Client: The target is an Immunity 53 family protein from Xanthocytophaga.

Target sequence: MNVLKWLEDWYANECNGDWEHGFGIKIETLDNPVWNVTIDLEETALEDVVIPYQYFEKQEGDFYGFKIENKQYNAFGDPSKLEFLLLNFQKIVEDTIRGPEM

Starting antibody Fv, VH and VL: VH: EVKLVESGGGLVQPGGSLKLSCAASGISISSITLSWVRQTPEKRLEWVAYIYYTSDDTYYPDTVKGRFTISRDNAKNSLYLQMSSLRSEDTAMYYCARVKFVRRGRLLLIVWGAGTTVTVSS VL: DIQMTQSPSSLSASLGGKVTITCKASQDISKYLAWYQHKPGKGPRLLIQYTSKLSPDIPSRFTGSGSGRDYSFSISNLEPEDIAIYYCLQYNSRYTFGGGTQLEIK

Folding the sequences together gives this model.
């Protein structure tokens, strides 16, 4: 599945007439250059999730890092990593909602 | 504003079949987890089915498993409940409801339609 | 399956008064308990989630508390609009509704 369509669906699913007025998704570039992804997790399935900062570098110029703390997903990566940072978020969400049979 | 409108209720004989519809507006149904819940004549509420937006996985309680099927048609922005082998105890007001994933992946019913009545009687 | 016992099944109270409804779970539900208001001709309305968290636009005169297996819901300063059936819902594991409480204002 296209991760952009998945992200649209996730955002729409979080919107309830209230959440979207205070929380959201930010995708931006920073100098030095990196993608920077910030996703608010208040009142979402991930509200209680804490993931300490993790950094990965395969080789020079091929890197990413992320964390979840303070009810926020924060991720960054080299210019080729936008799709990966979103796929990383998707995996965390899907692992969380795929819990025990309800 | 998200709005859910159920239809397709009516009178049916035991052993019969009926298909309920829920038309959604104000949101794409492909983006939300949906459920059917019923209220019996004794005013008890019972969960009947739900369908995940992420994987189309479906879940049912034992009371209806094998007889009821939840499905959706994204092109028509509609949710369905196909009921078969109907029994008198299936008589109820049937509600379509929006479900949200909340803390630790639990599912919470956050928006309900006004319901459609199913009566199973000979 | 988790069973929910809601008490009382009906109650009557005066305008401006306070009522309390209880729900007891057959096992620990870790505060995954919600309260709904249901009026004829409408769908149920979510009032409280996670034991005590009010939905947006719900007045603070609605309160919830509890832990483990034992939960309660109160309405203070009762108004005529509060006439309804109230239900608890455990959502820790699947769904189980309480049997409902019909509130009347005398």
């Amino acid at each position: 599945m296209n991760v952009l369509k998945w992200l649209e669906d996730w955002y729409a699913n979080e919107c309830n007439g209230d959440w979207e007025h205070g929380f959201g998704i930010k995708i931006e570039t920073l100098d030095n250059p990196v993608w920077n992804v910030t996703i608010d997790l208040e009142e979402t399935a991930l509200e209680d999730v804490v993931i300490p900062y993790q950094y990965f570098e395969k080789q020079e110029g091929d890197f990413y890092g992320f964390k979840i703390e303070n009810k926020q997903y924060n991720a960054f990566g080299d210019p080729s990593k936008l799709e990966f940072l979103l796929l990383n978020f998707q995996k965390i969400v899907e692992d969380t909602i795929r819990g025990p049979e309800m | 504003e998200v709005k859910l409108v159920e239809s397709g209720g009516g009178l049916v004989q035991p052993g019969g079949s009926l298909k309920l519809s829920c038309a959604a507006s104000g949101i794409s149904i492909s983006s939300i987890t949906l459920s059917w819940v019923r209220q019996t004549p004794e005013k008890r509420l019972e969960w009947v089915a739900y369908i995940y937006y992420t994987s189309d996985d479906t879940y049912y309680p034992d009371t209806v498993k094998g007889r009821f099927t939840i499905s959706r048609d994204n092109a028509k922005n509609s949710l369905y409940l196909q009921m078969s082998s109907l029994r008198s105890e299936d008589t109820a007001m049937y509600y379509c409801a929006r479900v949200k994933f909340v803390r630790r992946g639990r599912l919470l019913l956050i928006v309900w339609g006004a319901g459609t009545t199913v009566t199973v009687s000979s | 399956d988790i069973q929910m016992t809601q008490s009382p099944s009906s109650l009557s109270a005066s305008l401006g008064g306070k009522v309390t409804i209880t729900c007891k779970a057959s096992q620990d539900i870790s505060k995954y308990l919600a309260w709904y208001q249901h009026k004829p001709g409408k769908g149920p309305r979510l009032l409280i989630q996670y034991t005590s968290k009010l939905s947006p636009d719900i007045p603070s005169r609605f309160t919830g508390s509890g832990s483990g297996r034992d939960y309660s819901f109160s309405i203070s300063n009762l108004e005529p609009e509060d006439i309804a059936i109230y239900y608890c819902l455990q959502y820790n594991s699947r769904y189980t509704f309480g049997g409902g409480t019909q509130l009347e204002i005398k």

Consultant: Every structure, gain, loss and tie discussed here is a computational estimate, not a measurement.

Client: Numbering sequentially along each chain, the first variant has VH Tyr52→Trp and Arg103→Phe. Tyr52 grazes target Ile97 and Met102, while Arg103 forms salt bridges with target Glu47 and Asp48. If built, would it bind better than the starting design?

Consultant: Probably not; it is predicted to fall far short. No reliable pose emerges, so there are no new contacts to interpret. Removing a positive charge beside two acidic residues is a plausible cause, but the bulkier tryptophan could also contribute.

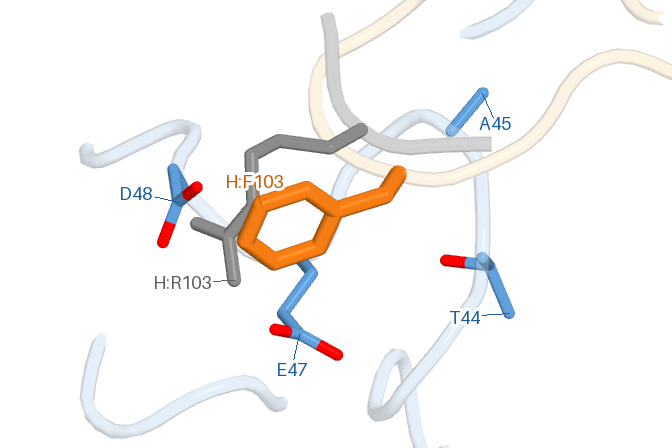
VH Arg103→Phe, with the old side chain in gray, the new one in orange and target Thr44, Ala45, Glu47 and Asp48 in blue. The close-ups each come from a single predicted structure, whose polar contacts are dashed; a bond that most other predictions lack is treated as absent in the text.

Client: Next are VH Tyr50→Arg and Arg98→Trp. Tyr50 rests against target Met102, and VH Arg98 hydrogen-bonds to the backbone of target Asn13 and Cys15. Which binds more tightly, this variant or the start?

Consultant: The start, by a wide predicted margin. The variant cannot be placed on the target with confidence. Tryptophan lacks arginine's ability to donate hydrogen bonds to several backbone carbonyls, which may matter, although the two mutations are not separated here.

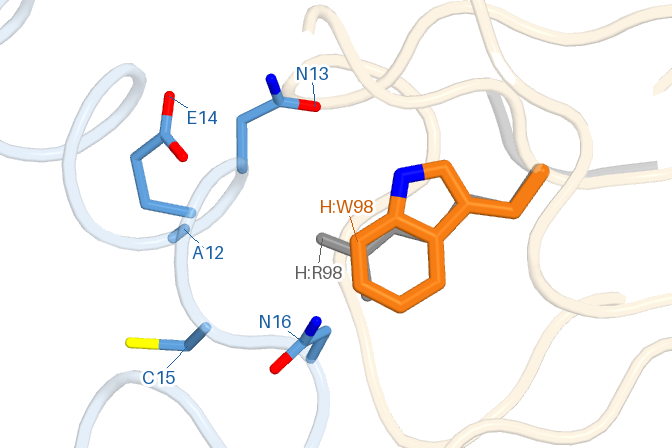
VH Arg98→Trp beside the target stretch from Ala12 to Asn16.

Client: Now pair VH Arg98→Trp, at that same backbone contact, with VH Tyr53→Phe. Tyr53 lies against target Asp9 and Asn13. Is that better, worse or a tie?

Consultant: Far worse than the start in the predictions, again with no dependable binding pose. Suspicion falls on the shared tryptophan, but I cannot rule out a cost from losing the Tyr53 hydroxyl.

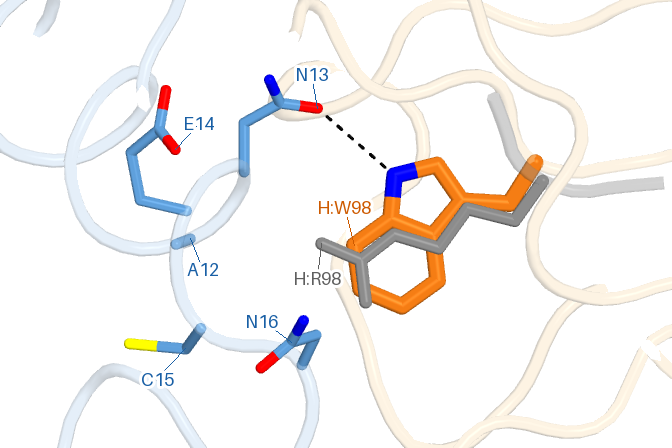
VH Arg98→Trp, shown with target Asn13, Glu14, Cys15 and their neighbors.

Client: What about VH Ser31→Val, in CDR-H1? The serine touches target Asp9 and hydrogen-bonds to it. Would this variant beat the start?

Consultant: Most likely, yes. It is predicted to bind better and becomes the current lead. Val31 sits against Asp9 and Ala12 on a target helix, and its backbone hydrogen-bonds to target Asn13, while VH Tyr53 loses contact with Asp9. A compact nonpolar side chain seems to fit this helical surface well enough to repay the loss of serine's hydrogen bond.

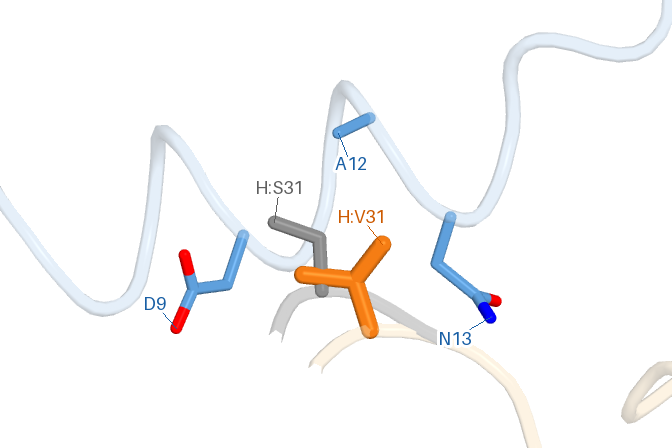
VH Ser31→Val next to target Asp9, Ala12 and Asn13.

Client: Keeping Val31, add VH Arg98→Leu and Phe101→Ile, both in CDR-H3. The arginine bonds to the backbone of target Asn13, and the phenylalanine leans on target Ile97. Which binds more tightly, the variant or the current lead?

Consultant: The current lead is expected to, by a lot. Ile101 still reaches Ile97, but VH Leu98 makes no lasting contact with the target. VH Lys100 also loses its packing against target Glu14 and its bond to the backbone of target Glu43. Leucine's side chain cannot hydrogen-bond, so this polar cluster may loosen, though Ile101 could share the blame.

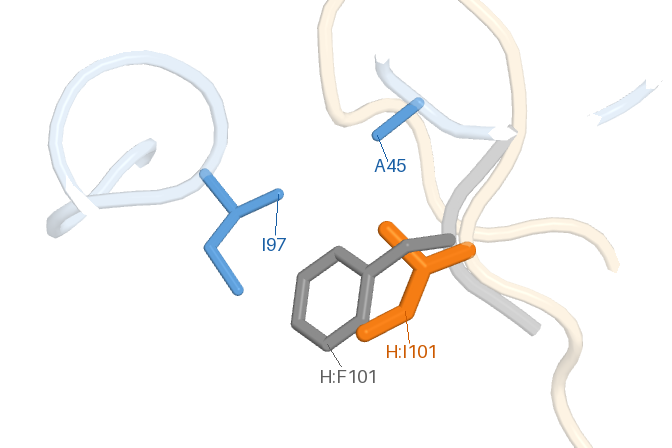
VH Phe101→Ile with target Ala45 and Ile97.

Client: Take VH Phe101→Val with VL Ser93→Gly. Phe101 contacts target Ile97, and Ser93, in CDR-L3, only brushes target Glu101. Better, worse or tie?

Consultant: Worse, as modelled. Val101 makes only glancing contacts, including with target Ala45 and Ile97, and Gly93 skims target Pro100. The salt bridge from VH Arg104 to target Asp48 also goes. Valine may be too small to replace the ring, but the glycine's effect is mixed in.

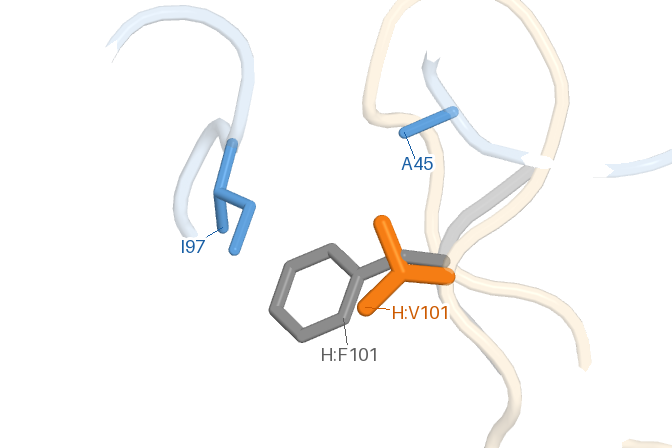
VH Phe101→Val with target Ala45 and Ile97.

Client: VH Gly105, in CDR-H3, lightly touches target Ala45 and Thr96. Would a Gly105→Met variant outdo the current lead?

Consultant: Probably not; predicted binding is far poorer, and no trustworthy pose is found. The loop may need glycine's backbone freedom or lack room for a long side chain, but there are no contacts to settle that.

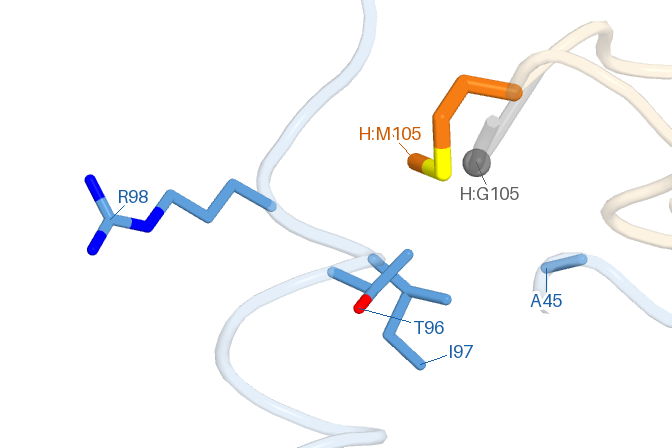
VH Gly105→Met near target Ala45, Thr96, Ile97 and Arg98.

Client: Consider VH Tyr53→Arg with VH Arg104→Asn. Tyr53 rests on target Asn13. Arg104 has a backbone-to-backbone hydrogen bond with target Ala45 and a salt bridge with target Asp48. Does the variant or the current lead bind more tightly?

Consultant: The current lead, according to the predictions. Asn104 keeps the Ala45 bond and trades the salt bridge for a hydrogen bond to Asp48. Arg53 only grazes target Asp9, Trp10 and Asn13, and VH Val31 loses its backbone bond to Asn13. A looser fit on the helix could explain the drop, as could the change at 104.

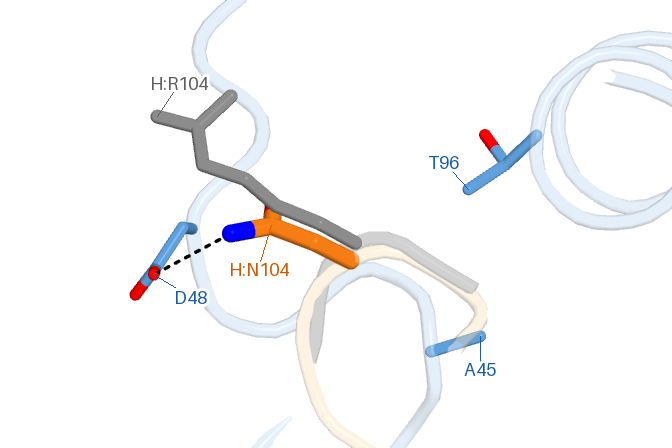
VH Arg104→Asn with target Ala45, Asp48 and Thr96.

Client: Suppose the only mutation is VH Arg104→Gly, replacing that same partner of target Ala45 and Asp48. Better, worse or tie?

Consultant: Better in the predictions, so it joins Val31 in the current lead. Gly104 gives up both bonds and hardly touches the target, but its neighbors gain. VH Gly105 forms a backbone-to-backbone hydrogen bond with target Arg98, and VH Arg106 lies against that residue despite their like charges. Glycine probably permits a loop shape less accessible to arginine or asparagine.

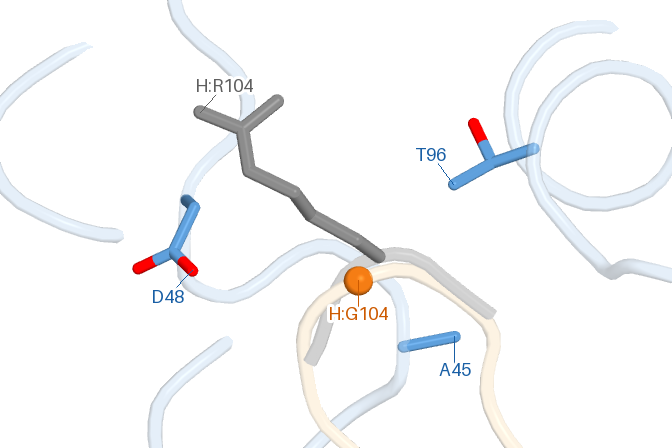
VH Arg104→Gly with target Ala45, Asp48 and Thr96.

Client: On that background, try VH Arg103→Phe alone. Arg103 forms salt bridges with target Glu47 and Asp48, bonds backbone to backbone with target Thr44, and sits near the like charge of target Lys71. Would the variant beat the current lead?

Consultant: Probably not; it is computed to bind much more weakly. Phe103 retains only packing against Asp48. VH Tyr50 gains a bond to the backbone of target Pro100, but VH Tyr52 loses one to target Arg98, and VL Lys53 loses its salt bridge with target Glu43. This acidic patch appears to need a positive partner, even with Lys71 nearby.

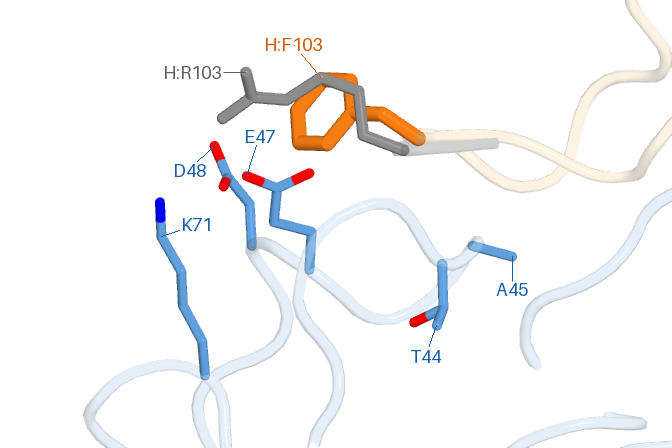
VH Arg103→Phe among target Thr44, Ala45, Glu47, Asp48 and Lys71.

Client: Then there is VH Arg106→Ala. This arginine presses against target Arg98, positive beside positive. Which binds more tightly, the variant or the current lead?

Consultant: Neither; their predicted binding is about equal, and Arg106 stays. Ala106 still touches target Arg98, and the backbone of VL Asn92 gains a hydrogen bond to it. However, VH Arg103 loses its bond with target Thr44 and its packing on target Glu47. Those losses may offset any relief from repulsion.

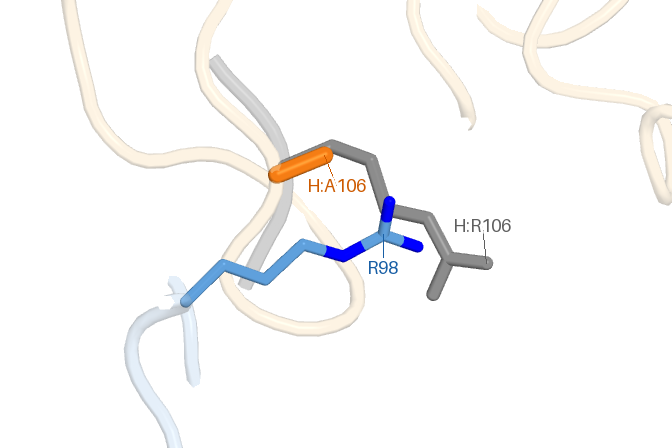
VH Arg106→Ala beside target Arg98.

Client: In CDR-H2, take VH Tyr50→Phe and Tyr52→Leu. Tyr50 just reaches target Pro100. Tyr52 covers target Gly99 and Pro100 and hydrogen-bonds to the backbone of target Arg98. Better, worse or tie?

Consultant: Better, as computed, and both mutations pass into the current lead. Phe50 and Leu52 settle against Pro100, joined by VH Leu107, while VL Arg94 gains contact with target Glu101. A nonpolar cluster around the proline ring seems worth more than the lost hydrogen bond. The credit belongs to the pair.

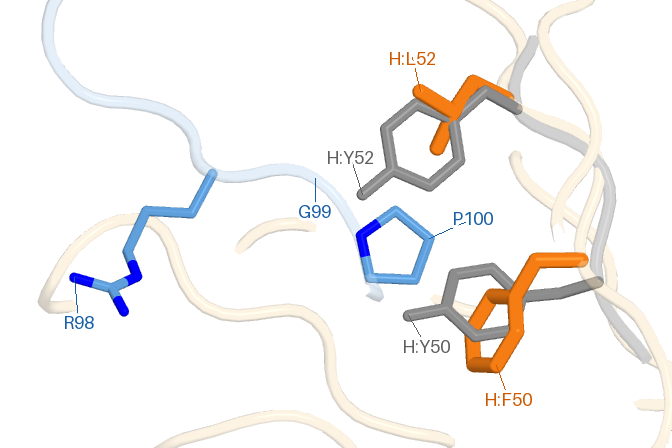
VH Tyr50→Phe and Tyr52→Leu with target Arg98, Gly99 and Pro100.

Client: Next come VH Tyr59→Met and Arg98→Tyr. Tyr59 lies along target Pro100 and Glu101, and VH Arg98 bonds to the backbone of target Asn13 and Cys15. Would this variant bind better than the current lead?

Consultant: Probably not; the predicted loss is large. Met59 keeps both contacts. VH Tyr98 bonds to Asn13 but not Cys15, and VH Lys100 again loses its bond to the backbone of target Glu43. That points toward the arginine replacement without isolating it.

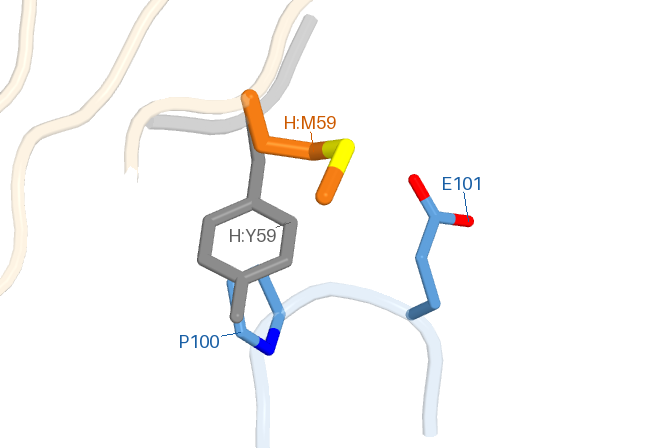
VH Tyr59→Met with target Pro100 and Glu101.

Client: Compare VH Phe101→Ile alone with the current lead, where the ring rests on target Ile97. Which binds more tightly?

Consultant: The current lead is predicted to. Ile101 still contacts Ile97, but VH Arg103 no longer packs against target Asp48. As the valine variant also suggests, a smaller branched side chain may support this loop less well than the ring.

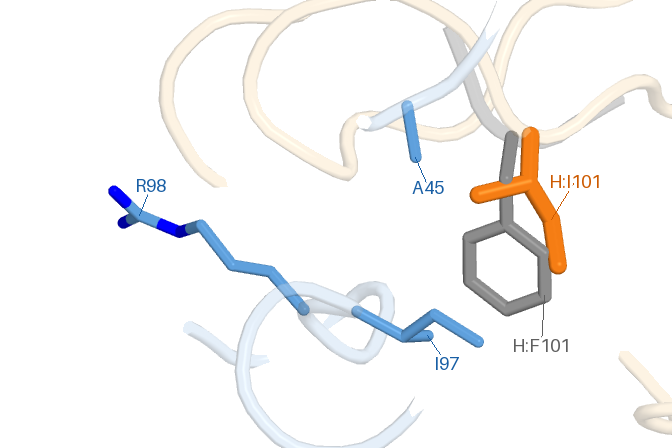
VH Phe101→Ile near target Ala45, Ile97 and Arg98.

Client: How about VH Val31→Leu with VH Leu107→Trp? Val31 touches target Asp9 and Ala12 and bonds through its backbone to target Asn13, while Leu107 contacts target Pro100. Better, worse or tie?

Consultant: Much worse in the predictions, and the pose shifts. Leu31 has no stable contact, and Trp107 hydrogen-bonds to the backbone of target Arg98. CDR-H2 gains contacts from target Ile97 to Gly99, but VH Tyr53 and VH Arg98 both lose their hold on Asn13. Extra bulk at either site may push the antibody out of register.

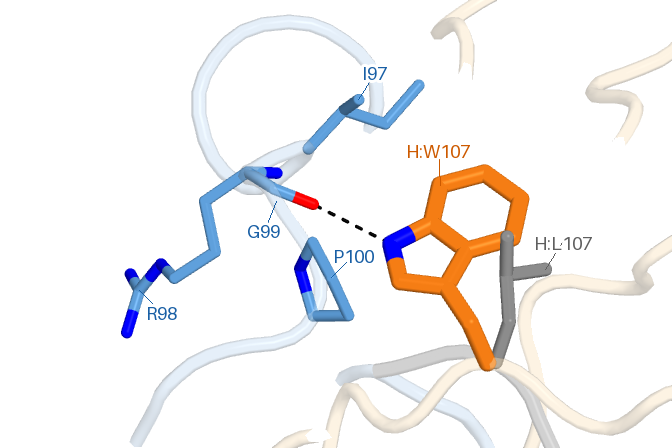
VH Leu107→Trp beside target Ile97, Arg98, Gly99 and Pro100.

Client: VH Thr54, in CDR-H2, has no consistent contact with the target. Would Thr54→Gln beat the current lead?

Consultant: Probably not; they are expected to be even, so Thr54 stays. Gln54 reaches target Trp6 with a hydrogen bond, but ordering a flexible side chain and displacing its water may cancel the benefit.

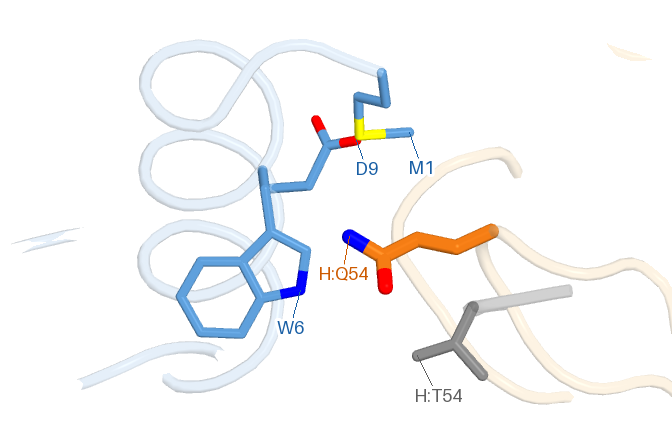
VH Thr54→Gln with target Met1, Trp6 and Asp9.

Client: Which design is best overall?

Consultant: The one carrying VH Ser31→Val, Tyr50→Phe, Tyr52→Leu and Arg104→Gly. It is predicted to bind far better than the start, and its interface is modelled with confidence.

Final sequence: VH: EVKLVESGGGLVQPGGSLKLSCAASGISISVITLSWVRQTPEKRLEWVAFILYTSDDTYYPDTVKGRFTISRDNAKNSLYLQMSSLRSEDTAMYYCARVKFVRGGRLLLIVWGAGTTVTVSS VL: DIQMTQSPSSLSASLGGKVTITCKASQDISKYLAWYQHKPGKGPRLLIQYTSKLSPDIPSRFTGSGSGRDYSFSISNLEPEDIAIYYCLQYNSRYTFGGGTQLEIK

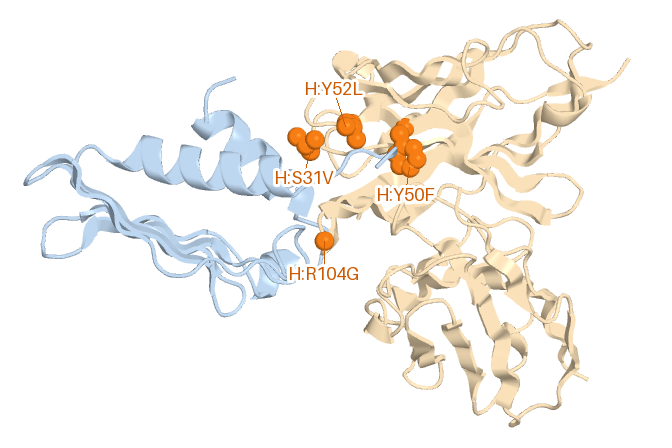
The whole final complex, with the target in pale blue, the binder in pale orange and side chains that differ from the start as orange spheres.

Client: So what does this target want from a binder?

Consultant: The predictions favor positive side chains at its acidic residues: VH Arg103 by Glu47 and Asp48, VH Lys100 at Glu14 and VL Lys53 at Glu43, though the case for the lysines rests on contacts alone. They also favor keeping VH Arg98 on the backbone of target Asn13 and Cys15. Every variant replacing it fares far worse, although each carries a second mutation.

Elsewhere they favor nonpolar side chains of suitable size: VH Val31 on the target helix, VH Phe101 on target Ile97, and VH Phe50, Leu52 and Leu107 around target Pro100. Glycines at VH 104 and 105 appear to let the loop's backbone meet target Arg98, while VH 106 tolerates alanine and VH 54 glutamine.

They argue against phenylalanine at VH 103, methionine at VH 105, a smaller branched residue at VH 101, and enlarging VH 31 and 107 together.